# Fitting a nanobody to Cas2

How does a binder grip a surface where charged and oily side chains sit side by side? Charges give up water reluctantly unless they find a partner, while aromatic rings need close cover. Our target, the CRISPR-associated endoribonuclease Cas2 from Aquificota, poses both problems: the site has arginines, acidic residues and aromatic rings spread over helices, strands and loops.

The target sequence is: MKYVVAYDISETPVRVKVSRLLSRYGFRIQLSVFYLPDISEAEVDALYRNIKKLVNPRTDRVFFYPIQQVDIFEGYPFESPEVLLL

We start from this 122-residue nanobody: QVQLVESGGGLVQAGGSLRLSCAASGLILDDDPLGWFRQAPGKEREFVAAILPGDRLAYADSVKGRFTISRDNSKNTQYLQMNSLKPEDTAVYYCAAQVDDDDDDYGVTLYWGQGTQVTVSS

Predicted complex (target, then binder):
């Protein structure tokens, strides 16, 4: 199954933990959005429960969207990525 | 810090094979998500294949059984072996790697290569 997970999490340590949990199953495609290209129902349920334990329901939002596919639109790319010398 | 360089694209006849390479620097291809996306003419960029933490493999339905993602940790390089190529596989193929940087507020960033053209003729 395929999911998109979108979140708005106030506390940085919690946000880092959630992004690391989601990274076990997919890619961050926007600042607060992950694409999970191949995940089971049981894995989604476990992920949901683990994230729920970490977040503050008064300030945080986390949504799980089952999807058929994701199309990634790159807006204006950075002008000269000739070689990324980071 | 992160640099991804794709190679191995080109023109090939339908039914043929190509092997794409993505050499990484500024990161270790270890437990972080890495993979390939593609963008066909007139379409948006779509997922192709990934190696996820714990060596978990994922493939788009359209490439399952034809494409194989792998990596060579000694060369810090990932590969996409593309067999039984079809005209609909024609696209720019982008290498992707996710980096967990503890110095960043979000700590996790997805990086892209510049892409390599694959053209499959009928």
């Amino acid at each position: 199954m395929k999911y998109v997970v979108a979140y708005d999490i106030s506390e940085t340590p919690v946000r880092v933990k959630v992004s690391r949990l989601l990274s076990r199953y997919g890619f961050r495609i926007q600042l607060s959005v992950f694409y999970l290209p191949d995940i089971s129902e049981a894995e989604v349920d476990a992920l949901y429960r683990n994230i729920k334990k970490l977040v503050n329901p008064r300030t945080d939002r986390v949504f799980f969207y089952p999807i058929q596919q994701v199309d990634i639109f790159e807006g204006y790319p950075f002008e000269s990525p000739e070689v990324l010398l980071l | 810090q992160v640099q991804l360089v794709e190679s191995g694209g080109g023109l090939v006849q339908a039914g043929g094979s190509l092997r794409l390479s993505c050499a990484a620097s500024g990161l270790i291809l270890d437990d972080d998500p890495l993979g390939w996306f593609r963008q066909a003419p007139g379409k948006e960029r779509e997922f192709v294949a990934a190696i996820l933490p714990g060596d978990r493999l994922a493939y788009a339905d359209s490439v399952k059984g034809r494409f194989t993602i792998s990596r060579d940790n000694s060369k810090n390089t990932q590969y996409l072996q593309m067999n039984s190529l079809k005209p609909e596989d024609t696209a720019v193929y982008y290498c992707a790697a996710q980096v967990d940087d503890d110095d960043d507020d979000y700590g996790v960033t997805l990086y892209w290569g510049q892409g390599t053209q694959v053209t499959v003729s009928s």

Numbering runs sequentially along each chain, without an antibody scheme. Nothing here is measured; every structure and binding effect is a computational prediction. Each mutant is made from, and compared with, the best design so far, which we call the parent sequence.

## 1. Positions 33 and 98

We begin with threonine in place of Pro33 and serine in place of Gln98. The CDR1 proline rests against target Ser23, Gly26 and Phe27; the CDR3 glutamine hydrogen-bonds to target Ser23 and the Arg28 backbone. Predicted binding moves neither up nor down, so the parent stays.

Thr33 keeps Phe27 and bonds to the Ser23 backbone, while the short Ser98 only grazes the target. Gains and losses may cancel.

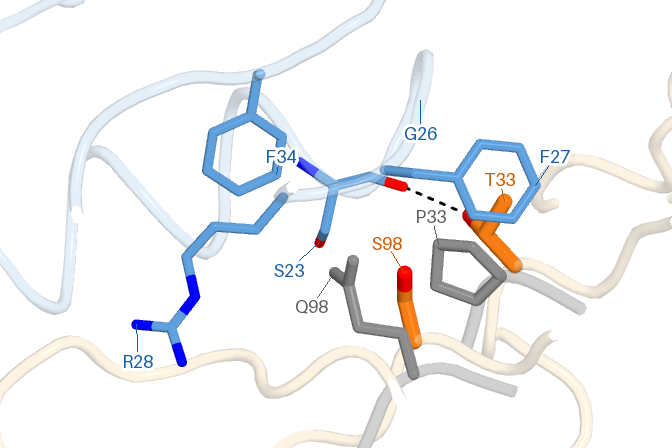
Threonine in place of Pro33 and serine in place of Gln98 near target Ser23, Phe27 and Arg28, with old side chains gray, new ones orange and target residues blue. Throughout, dashed lines are the polar contacts of just the one model drawn; some don't hold up in repeat predictions, and the text doesn't count them.

## 2. Positions 56 and 100

Now take leucine in place of Arg56 and proline in place of Asp100. In CDR2, Arg56 touches target Tyr25 and the Asp38 backbone and forms a salt bridge with Glu43; in CDR3, Asp100 pairs with target Arg20. This mutant is predicted to underperform the parent sequence badly.

No reliable pose emerges. Both charges are gone and proline restricts the backbone, but we cannot apportion blame.

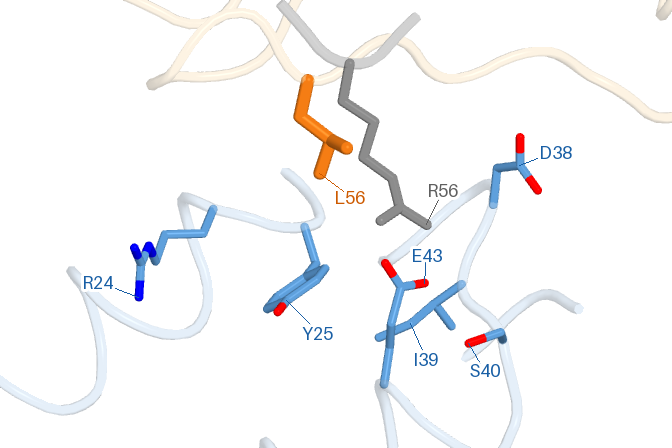
Leucine in place of Arg56, near target Tyr25, Asp38 and Glu43.

## 3. Positions 56 and 100 again

Consider serine in place of Arg56 and glutamate in place of Asp100, the partners of target Glu43 and Arg20. The result is a comparable predicted hit, and the parent stays.

Glu100 preserves the Arg20 salt bridge, while Ser56 has no lasting contact. Apparently the bridge to Glu43 is dispensable here.

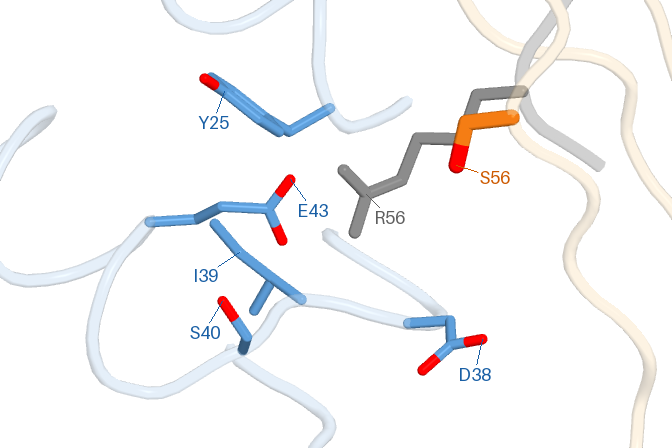
Serine in place of Arg56, near target Tyr25, Asp38 and Glu43.

## 4. Positions 100 and 111

Next come tyrosine in place of Asp100, the partner of target Arg20, and phenylalanine in place of Tyr111, a CDR3 residue without steady contact. Swap these in and modelled binding ends up much like the parent's, which we keep.

Tyr100 lies against target Ser23, and Phe111 brushes Glu79. The salt bridge from position 100 also seems negotiable.

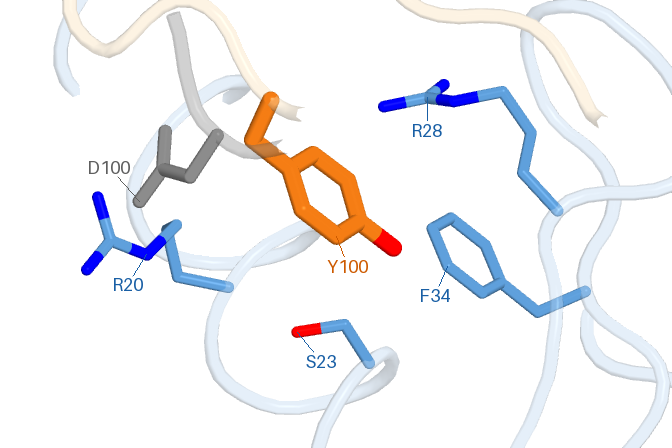
Tyrosine in place of Asp100, near target Arg20 and Ser23.

## 5. Positions 50 and 106

We try glutamate in place of Ala50, which meets target Phe27 from CDR2, and arginine in place of Tyr106, which meets target Arg15 and Leu31 from CDR3. Were the binder to take on both, the predicted result would be a large loss of binding.

The pose is uncertain. Either replacement could be costly: one pushes an acid toward a ring, the other brings positive charge toward an arginine.

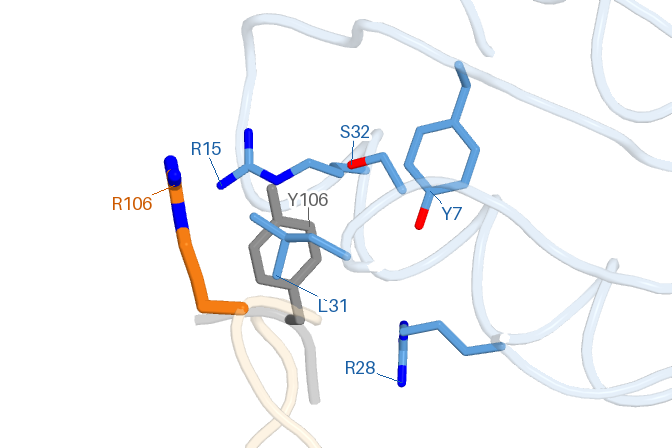
Arginine in place of Tyr106, near target Arg15, Arg28 and Leu31.

## 6. Positions 58 and 110

Take lysine in place of Ala58 and isoleucine in place of Leu110. The CDR2 alanine skims target Pro37 and Asp38; the CDR3 leucine sits against target Phe27. With both present, the binder's hold is expected to loosen.

We get no dependable pose. Lysine may be too long, or isoleucine's branch near the backbone may fit poorly.

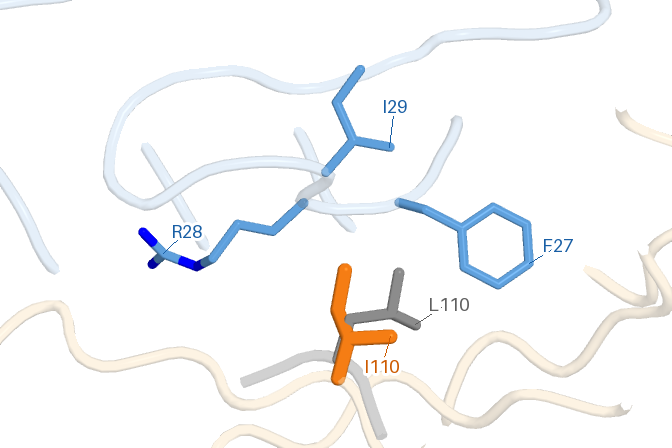
Isoleucine in place of Leu110, overlaid on the parent's pose, near target Phe27 and Arg28.

## 7. Positions 52 and 58

Within CDR2, we put phenylalanine in place of Leu52, which touches target Tyr25 and Gly26, and serine in place of Ala58, at the edge of target Pro37 and Asp38. The direction of predicted binding is upward, and this becomes the parent sequence.

The pose shifts. Phe52 spreads over target Arg24, Tyr25, Gly26, Phe27 and Pro37, and Ser58 hydrogen-bonds to Asp38. Broader packing and a small polar partner plausibly outweigh some lost framework contacts, though neither replacement is tested alone.

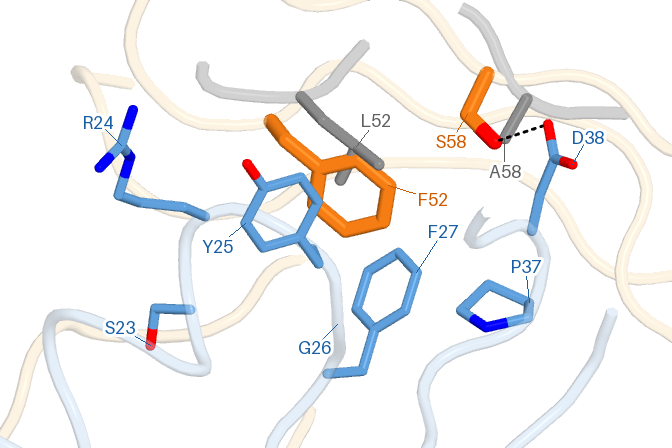
Phenylalanine in place of Leu52 and serine in place of Ala58, near target Tyr25, Phe27, Pro37 and Asp38.

## 8. Positions 33 and 56

Here we have threonine in place of Pro33, which touches target Ser23 and Phe27, and tyrosine in place of Arg56, which reaches target Tyr25 and Glu43. The mutant is predicted to underperform its parent.

Thr33 keeps only Phe27, and Tyr56 turns to target Arg24. The pose moves, bringing binder Asp61 near the like-charged target Asp38. Since serine was tolerated at 56 earlier, the rearrangement may matter more than the missing salt bridge.

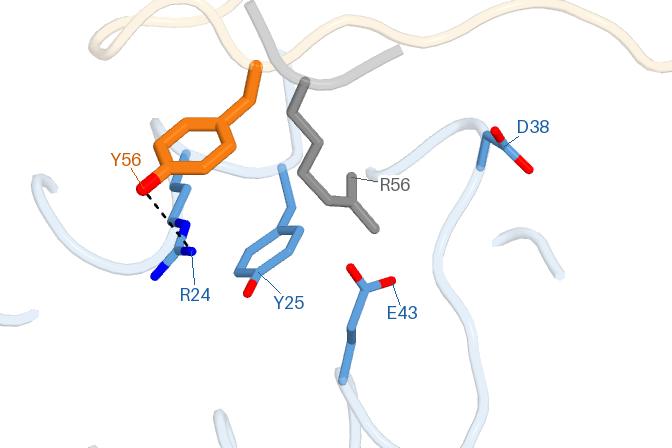
Tyrosine in place of Arg56, near target Arg24, Tyr25 and Glu43.

## 9. Positions 58 and 109

Now consider arginine in place of Ser58, which bonds to target Asp38, and tryptophan in place of Thr109, which skims target Arg28 through Leu31 from CDR3. This is a far weaker predicted hit.

It has no trustworthy pose. Both replacements add bulk, so crowding is plausible. Notice that neither mutant with a long cation at 58 fares well, despite the nearby acid.

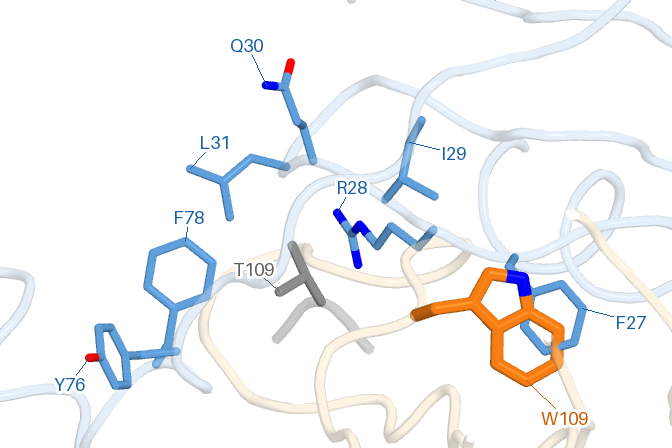
Tryptophan in place of Thr109, overlaid on the parent's pose, near target Arg28, Gln30 and Leu31.

## 10. Positions 35 and 110

We put glutamate in place of Gly35, a CDR1 residue just reaching target Phe27, and valine in place of Leu110, which lies against that same ring. Swap them in and we get a much weaker binder in the prediction.

Again the pose is unresolved. Glutamate may bury a charge beside Phe27, and valine may fall short of it.

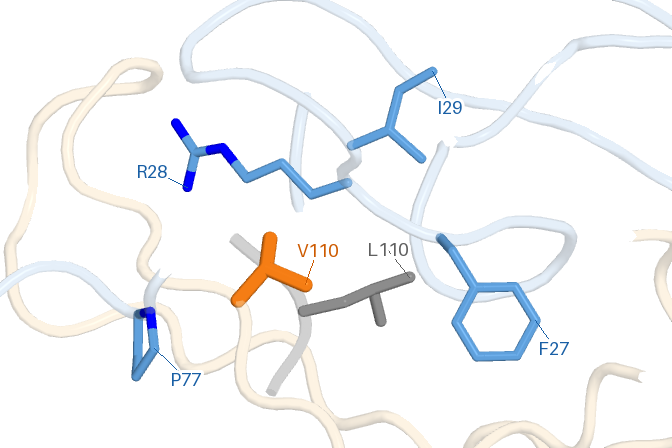
Valine in place of Leu110, overlaid on the parent's pose, near target Phe27.

## 11. Positions 106 and 109

Next are glutamate in place of Tyr106, which packs and hydrogen-bonds with target Arg15, and aspartate in place of Thr109, lightly touching target Arg28 through Leu31. Taking on both would leave predicted binding about unchanged, so the parent stays.

Glu106 finds no steady partner, but Asp109 pairs with Arg28 and bonds to the Leu31 backbone. This looks like an even trade.

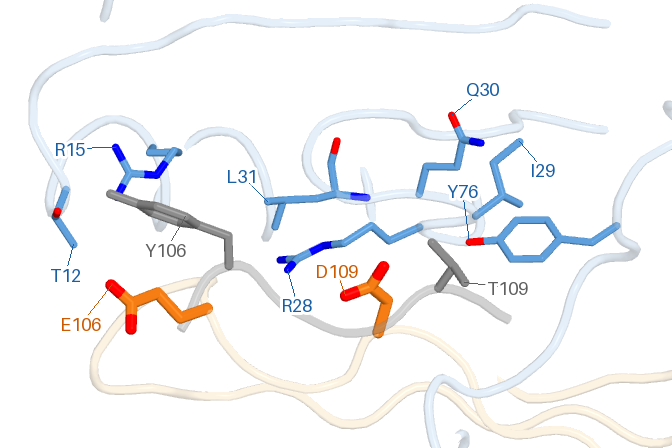
Glutamate in place of Tyr106 and aspartate in place of Thr109, near target Arg15, Arg28 and Leu31.

## 12. Positions 54 and 106

Take lysine in place of Gly54, a CDR2 residue without steady contact, and aspartate in place of Tyr106, the partner of target Arg15. Provided both are present, the modelled hold tightens, and we carry both forward.

In a shifted pose, Asp106 forms salt bridges with target Arg15 and Arg28 and hydrogen bonds with Tyr7, Ser19 and Ser32. Lys54 makes no lasting contact, so aspartate is the likelier contributor, though not isolated. Glutamate found no such network, suggesting that length matters alongside charge.

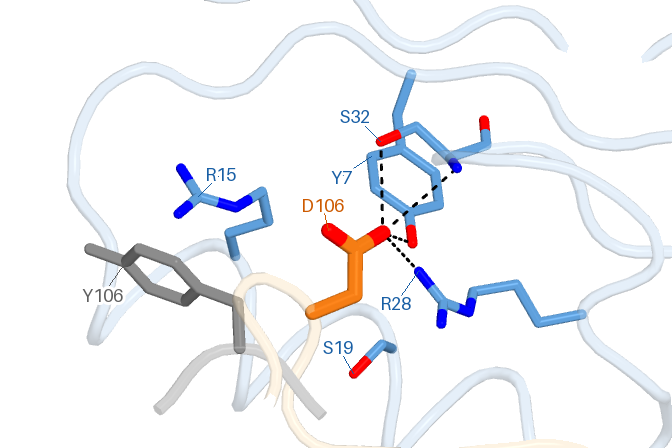
Aspartate in place of Tyr106, with the earlier binder overlaid on the new pose, near target Tyr7, Arg15, Arg28 and Ser32.

## 13. Positions 34 and 100

We try valine in place of Leu34, which brushes target Phe27 from CDR1, and phenylalanine in place of Asp100, paired with target Arg20. Predicted binding stays level, and the parent remains.

Val34 is just as peripheral. Phe100 lies against Arg20, where contact between ring and cation may compensate for the salt bridge.

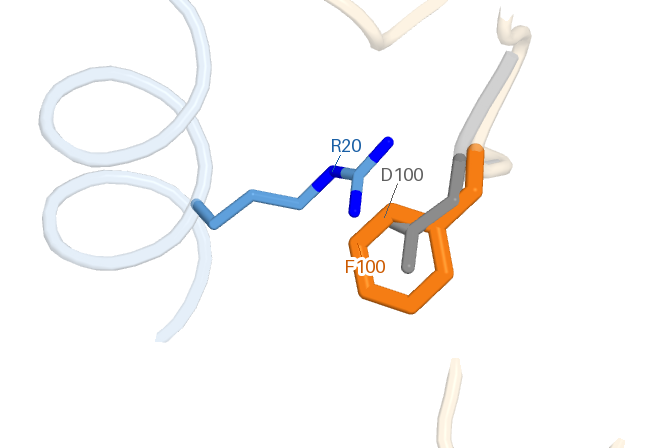
Phenylalanine in place of Asp100, beside target Arg20.

## 14. Positions 104 and 105

In CDR3, we put glutamate in place of Asp104, which pairs with target Arg28, and tyrosine in place of Asp105, whose backbone bonds to target Arg15. This mutant is predicted to outperform the parent sequence, and succeeds it.

Glu104 keeps the salt bridge. Tyr105 retains the backbone bond, adds a hydrogen bond to Arg15, and covers both Arg15 and target Leu31. Binder Asp106 gives up its bridge to Arg15, but the added packing may more than repay that.

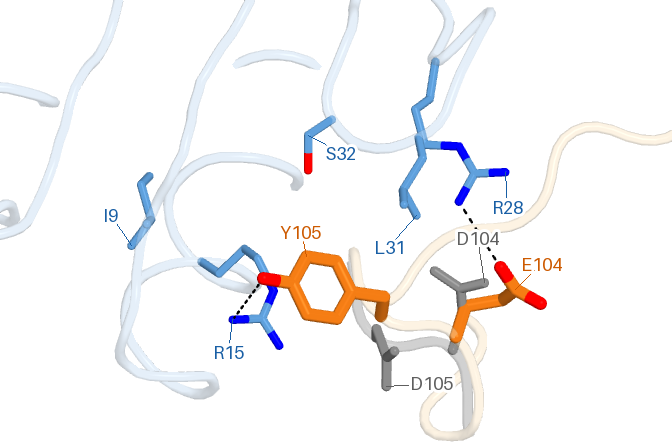
Glutamate in place of Asp104 and tyrosine in place of Asp105, near target Arg15, Arg28 and Leu31.

## 15. Positions 108 and 110

Consider tyrosine in place of Val108, which packs and makes a backbone bond with target Arg28, and glutamate in place of Leu110, the neighbor of target Phe27. The computed hit is far weaker than its parent.

The pose shifts. Tyr108 touches Arg28 and Leu31 without that backbone bond, Glu110 leaves Phe27, and binder Asp100 loses target Arg20. Lost nonpolar cover and a displaced CDR3 probably both contribute.

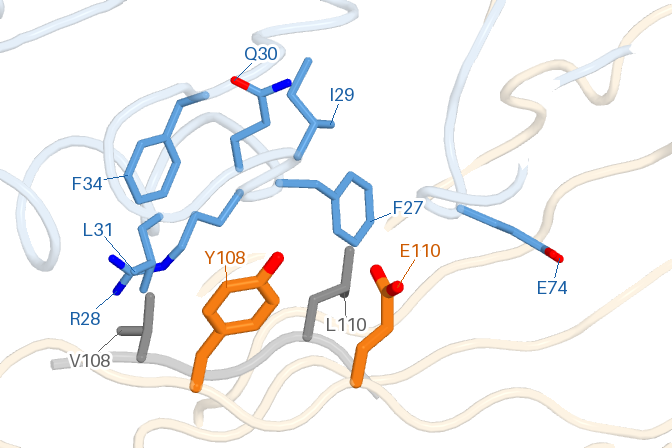
Tyrosine in place of Val108 and glutamate in place of Leu110, near target Phe27, Arg28 and Leu31.

## 16. Positions 57 and 100

Now we have lysine in place of Leu57, which grazes target Asp38 from CDR2, and leucine in place of Asp100, the partner of target Arg20. Swap these in and the binder ends up weaker in the model.

Lys57 finds no partner. Leu100 still touches Arg20, but binder Gly107 loses its backbone bond to that arginine, and Glu104 its bridge to target Arg28. Since uncharged rings are tolerated at 100, a disturbed loop seems likelier than lost charge alone.

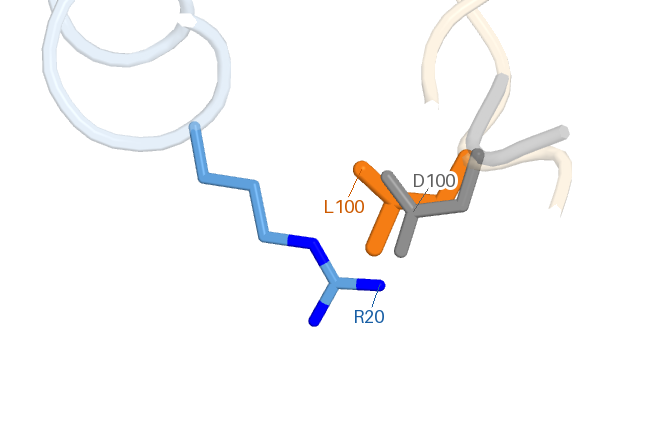
Leucine in place of Asp100, beside target Arg20.

## 17. Positions 100 and 107

Take lysine in place of Asp100 and leucine in place of Gly107. The aspartate pairs with target Arg20, and the glycine's backbone bonds to it. Were the binder to adopt both, we would expect a large loss of binding.

Lys100 sets positive charge beside Arg20, and Leu107 loses the bond. Binder Glu104 and Tyr105 also shed contacts. Repulsion and a loop distorted by the extra side chain are both plausible causes.

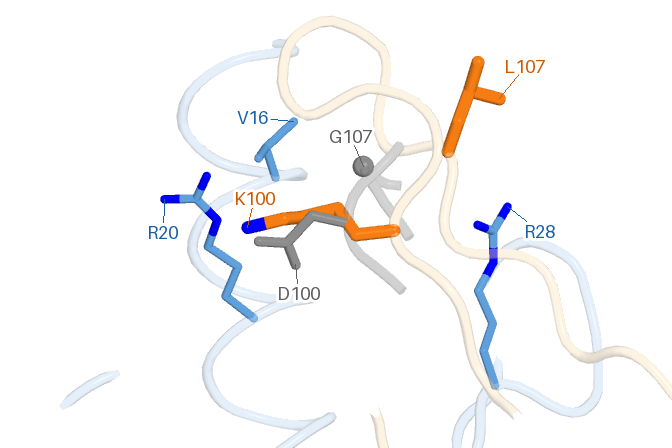
Lysine in place of Asp100 and leucine in place of Gly107, near target Val16, Arg20 and Arg28.

## What this target asks of a binder

The best design is mutant 14, carrying Phe52, Lys54, Ser58, Glu104, Tyr105 and Asp106. It is predicted to bind far better than the start, with a confidently modelled interface.

Its sequence is: QVQLVESGGGLVQAGGSLRLSCAASGLILDDDPLGWFRQAPGKEREFVAAIFPKDRLSYADSVKGRFTISRDNSKNTQYLQMNSLKPEDTAVYYCAAQVDDDDEYDGVTLYWGQGTQVTVSS

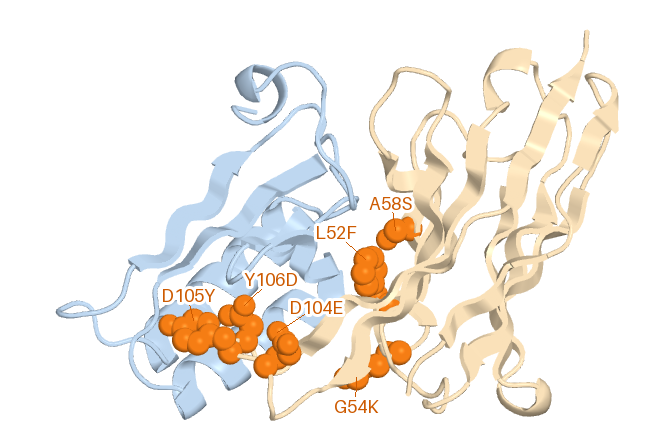
The final complex, with the target pale blue, the binder pale orange and side chains that differ from the start as orange spheres.

The predictions favor nonpolar cover around target Phe27, supplied by binder Pro33, Phe37, Ala50, Phe52 and Leu110. Framework Phe47 extends it to target Tyr35 and Pro37, and Trp112 to Ile72. Beside target Asp38, they favor a small residue at binder position 58.

Against target Arg15, Arg20 and Arg28, they favor an acidic CDR3 with an aromatic partner: a short aspartate at 106, an acid at 104 and tyrosine at 105, with Gly107 and Val108 supplying backbone bonds. Position 100 accepts an acid or an aromatic ring. Lys54, close to target Arg24, has no evident benefit.

Because the replacements come in pairs, the warnings are provisional. The predictions argue against acids beside Phe27, cations facing the arginines, long cations at 58, proline at 100, added bulk at 107 through 109, and giving up Leu110.